# Reshaping a helical minibinder against AmpR

We start with a 77-residue minibinder that rests two helices against the LysR substrate-binding domain of AmpR, a transcriptional activator from Pseudomonas aeruginosa. Nothing here has been tested at the bench: the structures and all effects on binding are a model's predictions.

The target: HYRDVLTVGAVGTFTVGWLLPRLEDFQARHPFIDLRLSTHNNRVDIAAEGLDYAIRFGGGAWHGTEALALFEAPLTVLCCPEVAAQLHSPADLLQHTLLRSYRADEWPLWFQAAGLPAHAPLTRSIVFDTSLAMLEAARQGVGVALAPAAMFARQLASESIRRPFATEVSTGSYWLTRLQSRGETSAMLAFRGWLLEMA

The starting binder: GPLILSIYEIREIKKKVKETLKKRLEKKGVNFDEVISDVDDGVEQALAKIEITGKVENEEQLKKELDQFIDNFVKKF

On helix 1, binder I7 and I10 cover a patch around target A104 and P108. On helix 2, binder S37 and D38 hydrogen-bond to the backbone of the target's G59–H63 loop. Farther along, binder D41 and E51 form salt bridges with target R56 and R100, respectively.

Each step mutates the best design so far, which we call the reference, and is compared with it. Mutations always refer to the binder.

## Q45->N and A48->Y

Together, Q45->N and A48->Y are predicted to be helpful. Asparagine keeps glutamine's contact with target R43 and adds a hydrogen bond. Where alanine meets only target Y102, tyrosine also reaches V127 and D129. Either the bond or the broader coverage could explain the gain, and both mutations enter the reference.

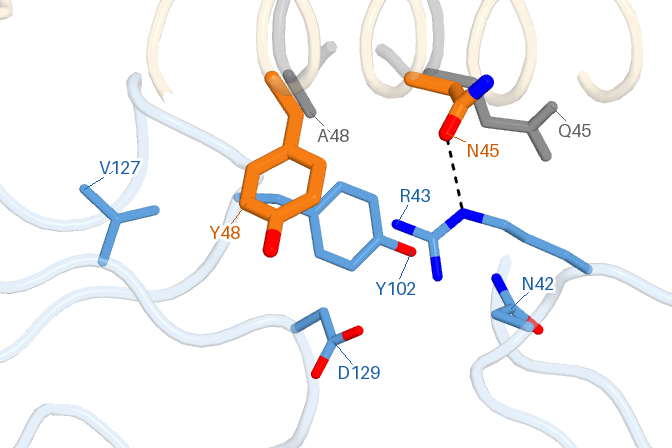
A48->Y and Q45->N, with old side chains gray, new ones orange, and target N42, R43, Y102, V127 and D129 blue. Here and below, any dashes link polar atoms that lie close in one sampled model; only those that persist from model to model count as bonds in the text.

## R11->A and E34->A

With R11->A and E34->A, the design is predicted to bind far worse, and it cannot be placed reliably. In the reference, binder R11 lies against target D105 and P108, while binder E34 only grazes target A61 to H63. This step cannot tell us which loss matters.

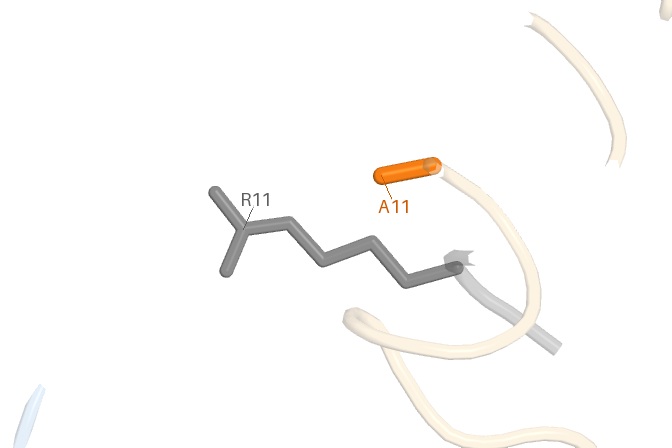
R11->A, with the old binder laid onto the new pose and no target residue close enough to draw.

## I7->P and D38->E

I7->P with D38->E is predicted to be very harmful. Isoleucine touches target R100, P108 and L122; proline keeps only P108 and may distort helix 1. Glutamate preserves aspartate's hydrogen bond to the target H63 backbone, but no longer nestles against that residue.

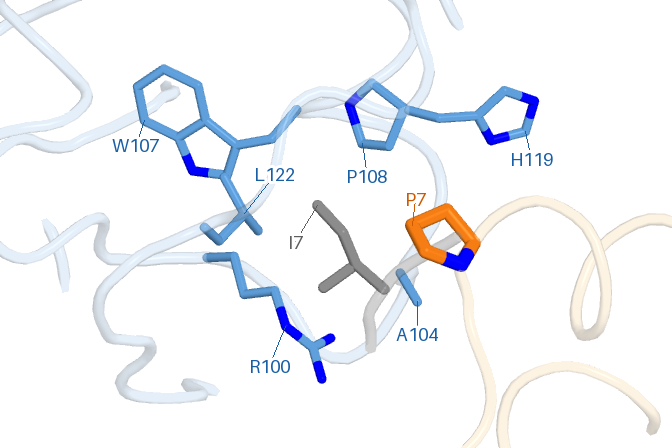
I7->P among target R100, P108, H119 and L122.

## D38->I and E44->W

The prediction for D38->I and E44->W is much worse binding, with no dependable placement. Isoleucine cannot supply aspartate's side-chain hydrogen bond to target H63. Tryptophan may also be too bulky for glutamate's place against target Y102 and R103.

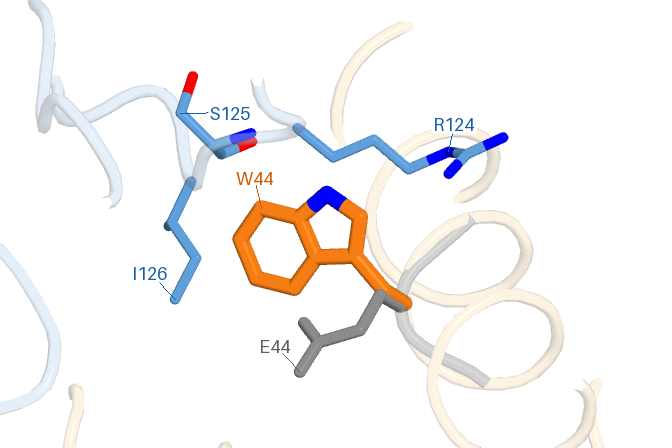
E44->W near target R124, S125 and I126, with the old binder overlaid on the new pose.

## Y8->H and D38->M

Next come Y8->H and D38->M, predicted to be strongly harmful. In the reference, binder Y8 touches target P108 and H119 and bonds to the backbone of A118, while binder D38 holds target H63. Disturbing both helices' footholds may be why the pose becomes uncertain.

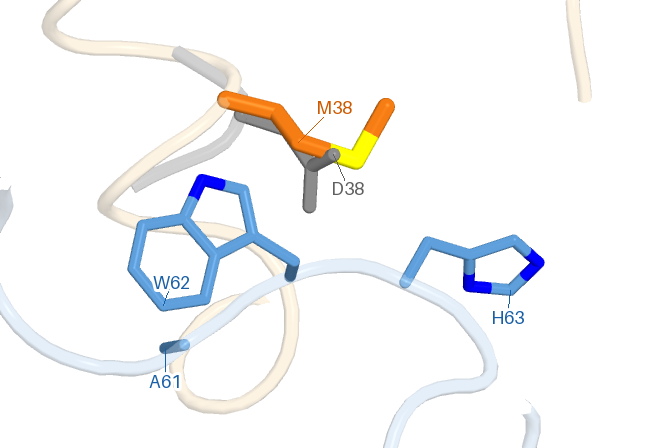
D38->M beside target A61, W62 and H63.

## I7->Y and V43->I

I7->Y and V43->I are predicted to be harmless but bring no gain, so the reference stays. Position 7 keeps target P108 and trades R100 and L122 for D105 and A118, suggesting some latitude here. Binder position 43 has no lasting target contact in either form.

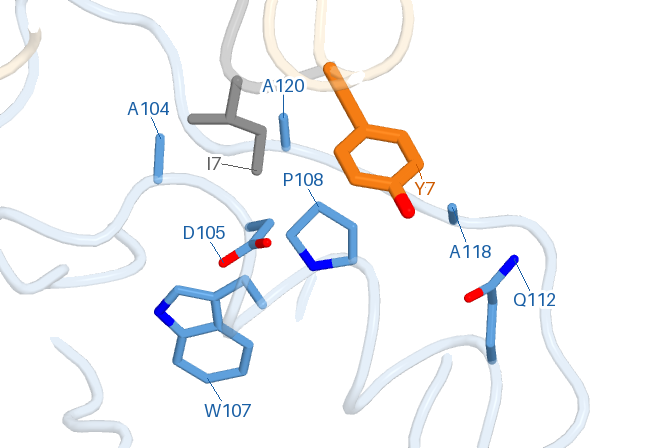
I7->Y among target D105, P108 and A118.

## Y8->R and E34->L

A design carrying Y8->R and E34->L is predicted to bind far worse, and its position is unresolved. Arginine replaces the ring lying against target P108 and H119 with a flexible, charged chain. Leucine removes a charge near target H63. Either could be responsible.

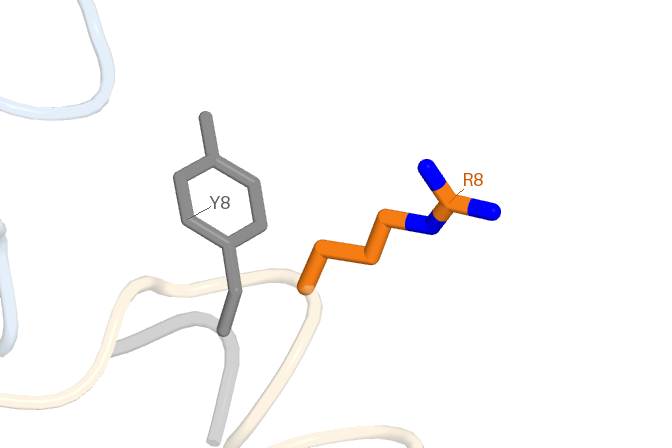
Y8->R, with the old binder superimposed on the new pose and no target residue in range.

## S37->A and A46->K

We find S37->A plus A46->K predicted to be very harmful, leaving no trustworthy pose. Binder S37 hydrogen-bonds to the backbone of target G59, G60 and A61, so losing its hydroxyl is a plausible cause. Binder A46 makes no steady contact, though lysine there could disturb the binder itself.

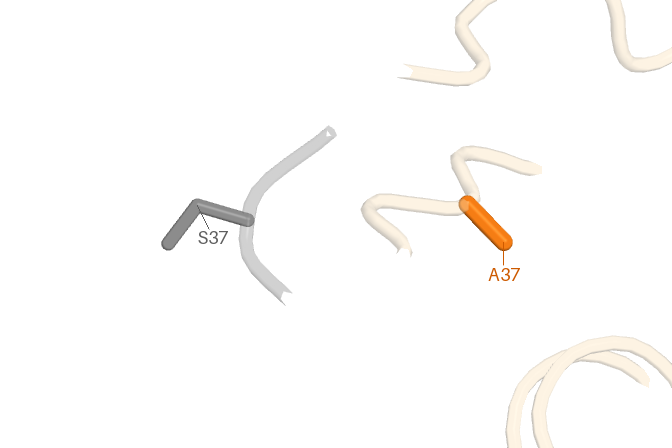
S37->A, with the old binder laid over the new pose and no target residue nearby.

## R11->I and E51->Y

R11->I with E51->Y is predicted to bind worse. Position 11 keeps target D105 but loses P108. At 51, the salt bridge to target R100 disappears, and tyrosine finds no lasting contact in exchange. That uncompensated loss may account for part of the decline.

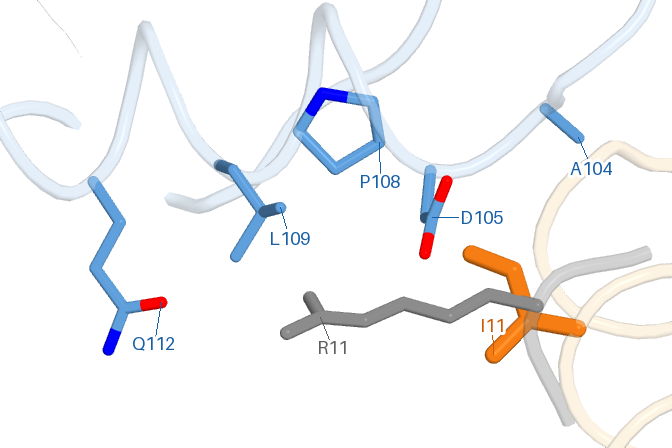
R11->I near target D105, P108 and L109.

## D41->W and E44->Q

D41->W and E44->Q are predicted to be severely harmful, and no convincing complex emerges. Binder D41 pairs with target R56 and hydrogen-bonds to W62, a role that bulky, uncharged tryptophan seems unlikely to fill. Glutamine, replacing the acid beside target Y102 and R103, cannot be judged separately.

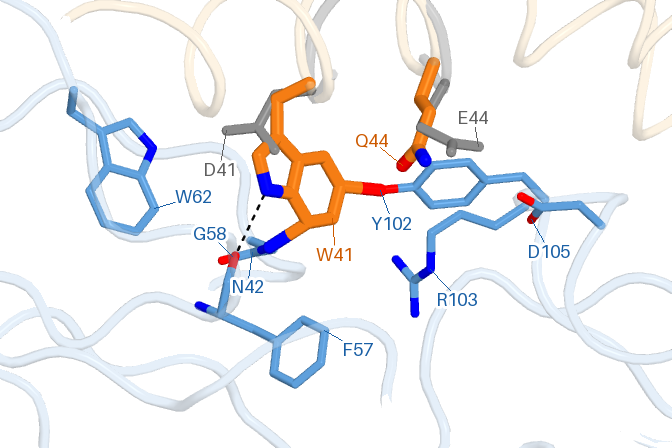
D41->W and E44->Q with target W62, Y102, R103 and D105.

## D33->A and E44->D

With D33->A and E44->D, the design is predicted to bind better and becomes the reference. The shorter acid at 44 still meets target Y102 and R103 but no longer sits close to negatively charged D105, which may ease repulsion. Position 33 only brushes target A61 before and after, though alanine could help by favoring the helix.

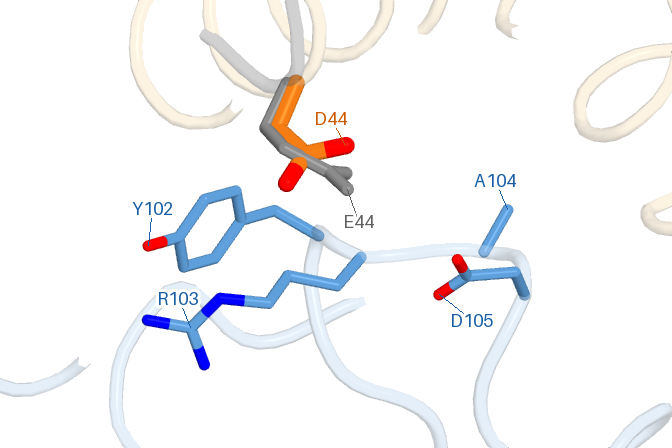
E44->D beside target Y102, R103, A104 and D105.

## I10->L and E34->A

I10->L and E34->A are predicted to be very harmful, with the placement left in doubt. Leucine may fit target A104 less well than isoleucine does. But notice that replacing binder E34 again accompanies a large loss, which its faint contacts do not explain.

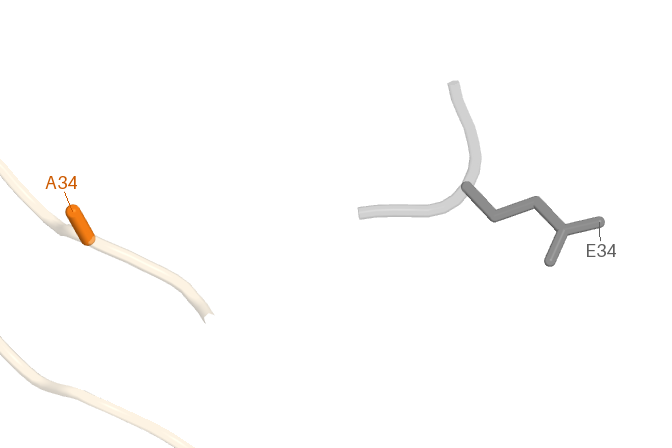
E34->A, with the old binder overlaid on the new pose and no target residue within drawing distance.

## I7->P and D44->E

Worse binding is predicted for I7->P with D44->E. Proline gives up target R100 and L122, keeping P108 and picking up A120, while glutamate brings its charge back toward target D105. Both poorer packing and renewed repulsion may contribute.

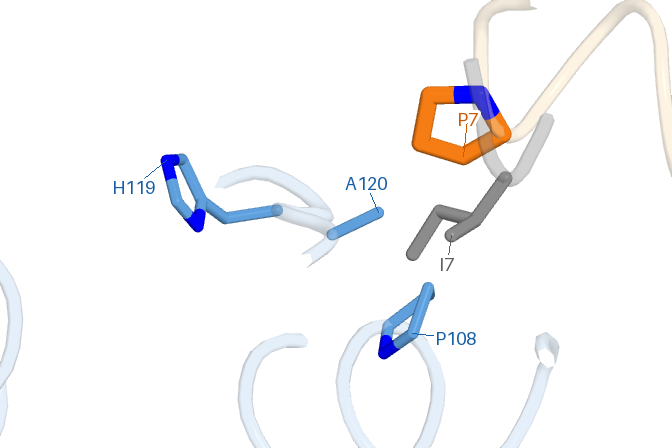
I7->P near target P108, H119 and A120, with the old binder laid onto the new pose.

## R11->A and I36->E

R11->A and I36->E are predicted to be helpful, and we carry both forward. Alanine keeps target D105 while releasing P108 and L109, and position 36 retains its backbone bond to target A61. Elsewhere, binder I7 exchanges target R100 for F111, and binder K14 and D44 gain contact with target A104, so the interface may be resettling.

Since R11->A is accommodated here, its earlier partner, E34->A, looks the likelier cause of that step's loss.

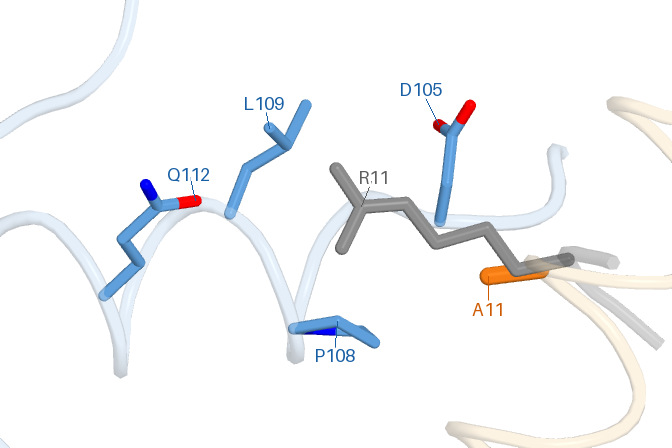
R11->A near target D105, P108, L109 and Q112.

## S6->N and I7->M

The pair S6->N and I7->M is predicted to be harmless, leaving the reference unchanged. Position 6 stays against target L122. Where isoleucine meets target P108 and F111, methionine spreads over R100, A104, W107, P108 and L122. However, binder E36 and D44 lose hydrogen bonds to the target backbone, perhaps offsetting that reach.

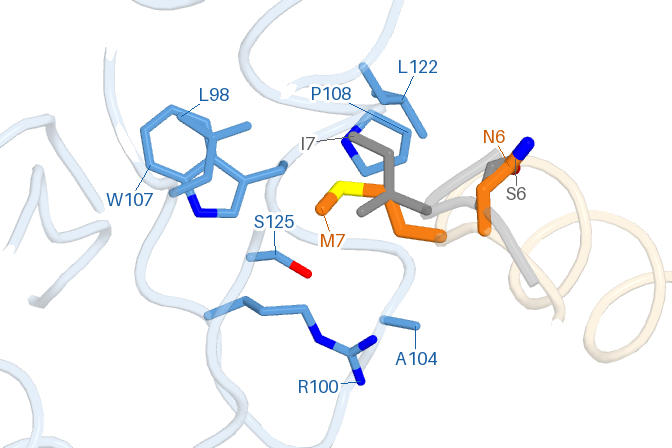
I7->M and S6->N among target R100, A104, W107, P108 and L122.

## E34->Y and F77->T

After E34->Y and F77->T, the design is predicted to bind far worse and lacks a reliable pose. Threonine removes the aromatic ring resting against target H63. Binder E34, at the fringe of the same target loop, changes too, so we cannot blame the lost ring alone.

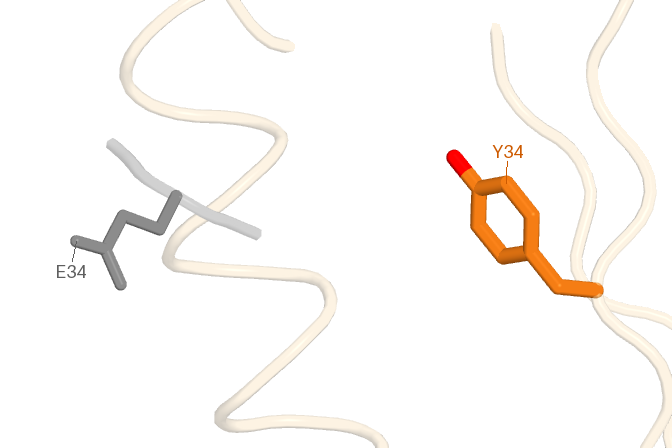
E34->Y, with the old binder superimposed on the new pose and no target residue near enough to show.

## I7->M and N45->F

Predicted binding is about the same with I7->M and N45->F, and we keep the reference. Methionine again reaches target W107 and L122, and phenylalanine leans on target R43, which asparagine by now only skims. Possibly cancelling these gains, binder D44 loses its bond to target A104 and sits near D105.

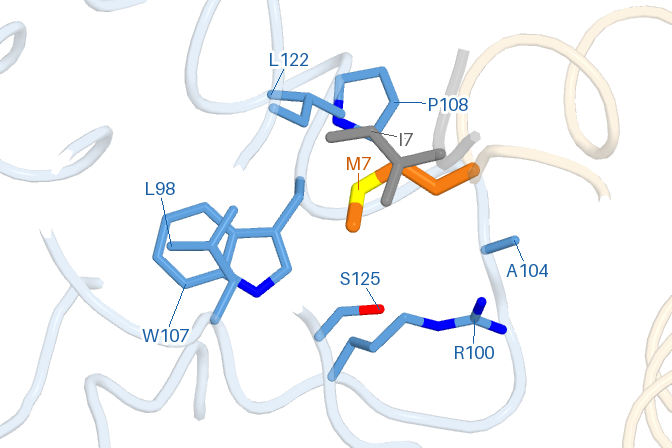
I7->M surrounded by target A104, W107, P108 and L122.

## A33->V and D38->M

A33->V with D38->M is predicted to be harmful. Position 33 still makes only glancing contact with target A61. Methionine lies against target W62 and H63 as aspartate does, but lacks the hydrogen bond to the H63 backbone, and binder E36 loses its bond to target A61. Packing alone seems a poor substitute on this loop.

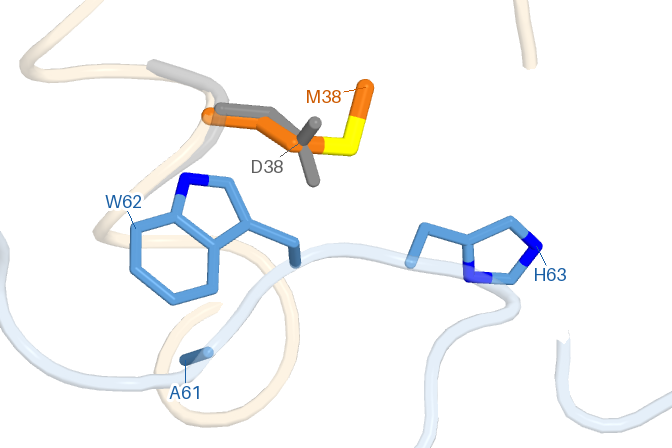
D38->M against target A61, W62 and H63.

## The design with R11->A, D33->A, I36->E, E44->D, Q45->N and A48->Y

These six mutations give the best design of the series, predicted to bind far better than the start, with a confidently modelled interface.

Its sequence: GPLILSIYEIAEIKKKVKETLKKRLEKKGVNFAEVESDVDDGVDNALYKIEITGKVENEEQLKKELDQFIDNFVKKF

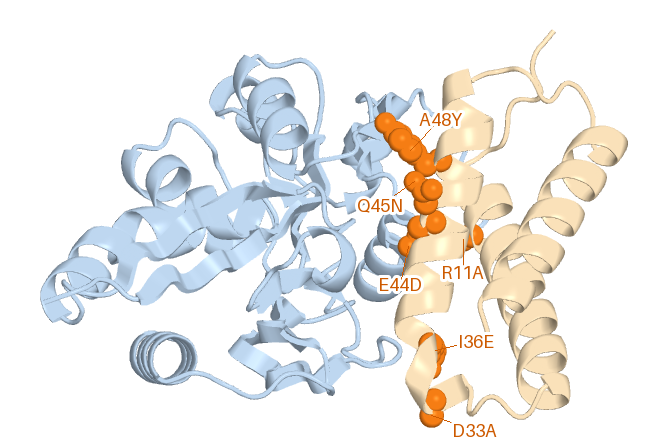
The whole final complex, with the target pale blue, the binder pale orange and side chains that differ from the start as orange spheres.

So what does AmpR want from a binder? Because the mutations come in pairs, preferences at single positions remain inferences.

On helix 2, the predictions favor short hydrogen-bonding side chains, binder S37, D38 and D41, against the target's G59–H63 loop. They also favor a short acid at 44 beside target R103, an aromatic ring at 48 across target Y102 and V127, and an acid at 51 for target R100.

On helix 1, they favor a sizeable hydrophobic residue at 7 against target P108, with isoleucine, methionine and tyrosine all accommodated. Binder Y8 and I10 are best retained, while position 11 can be small.

The predictions argue against proline at binder position 7, tryptophan at 41 or 44, and replacing binder S37, D38 or F77. They also favor keeping binder E34: it hardly meets the target, yet every variant without it is predicted to bind far worse.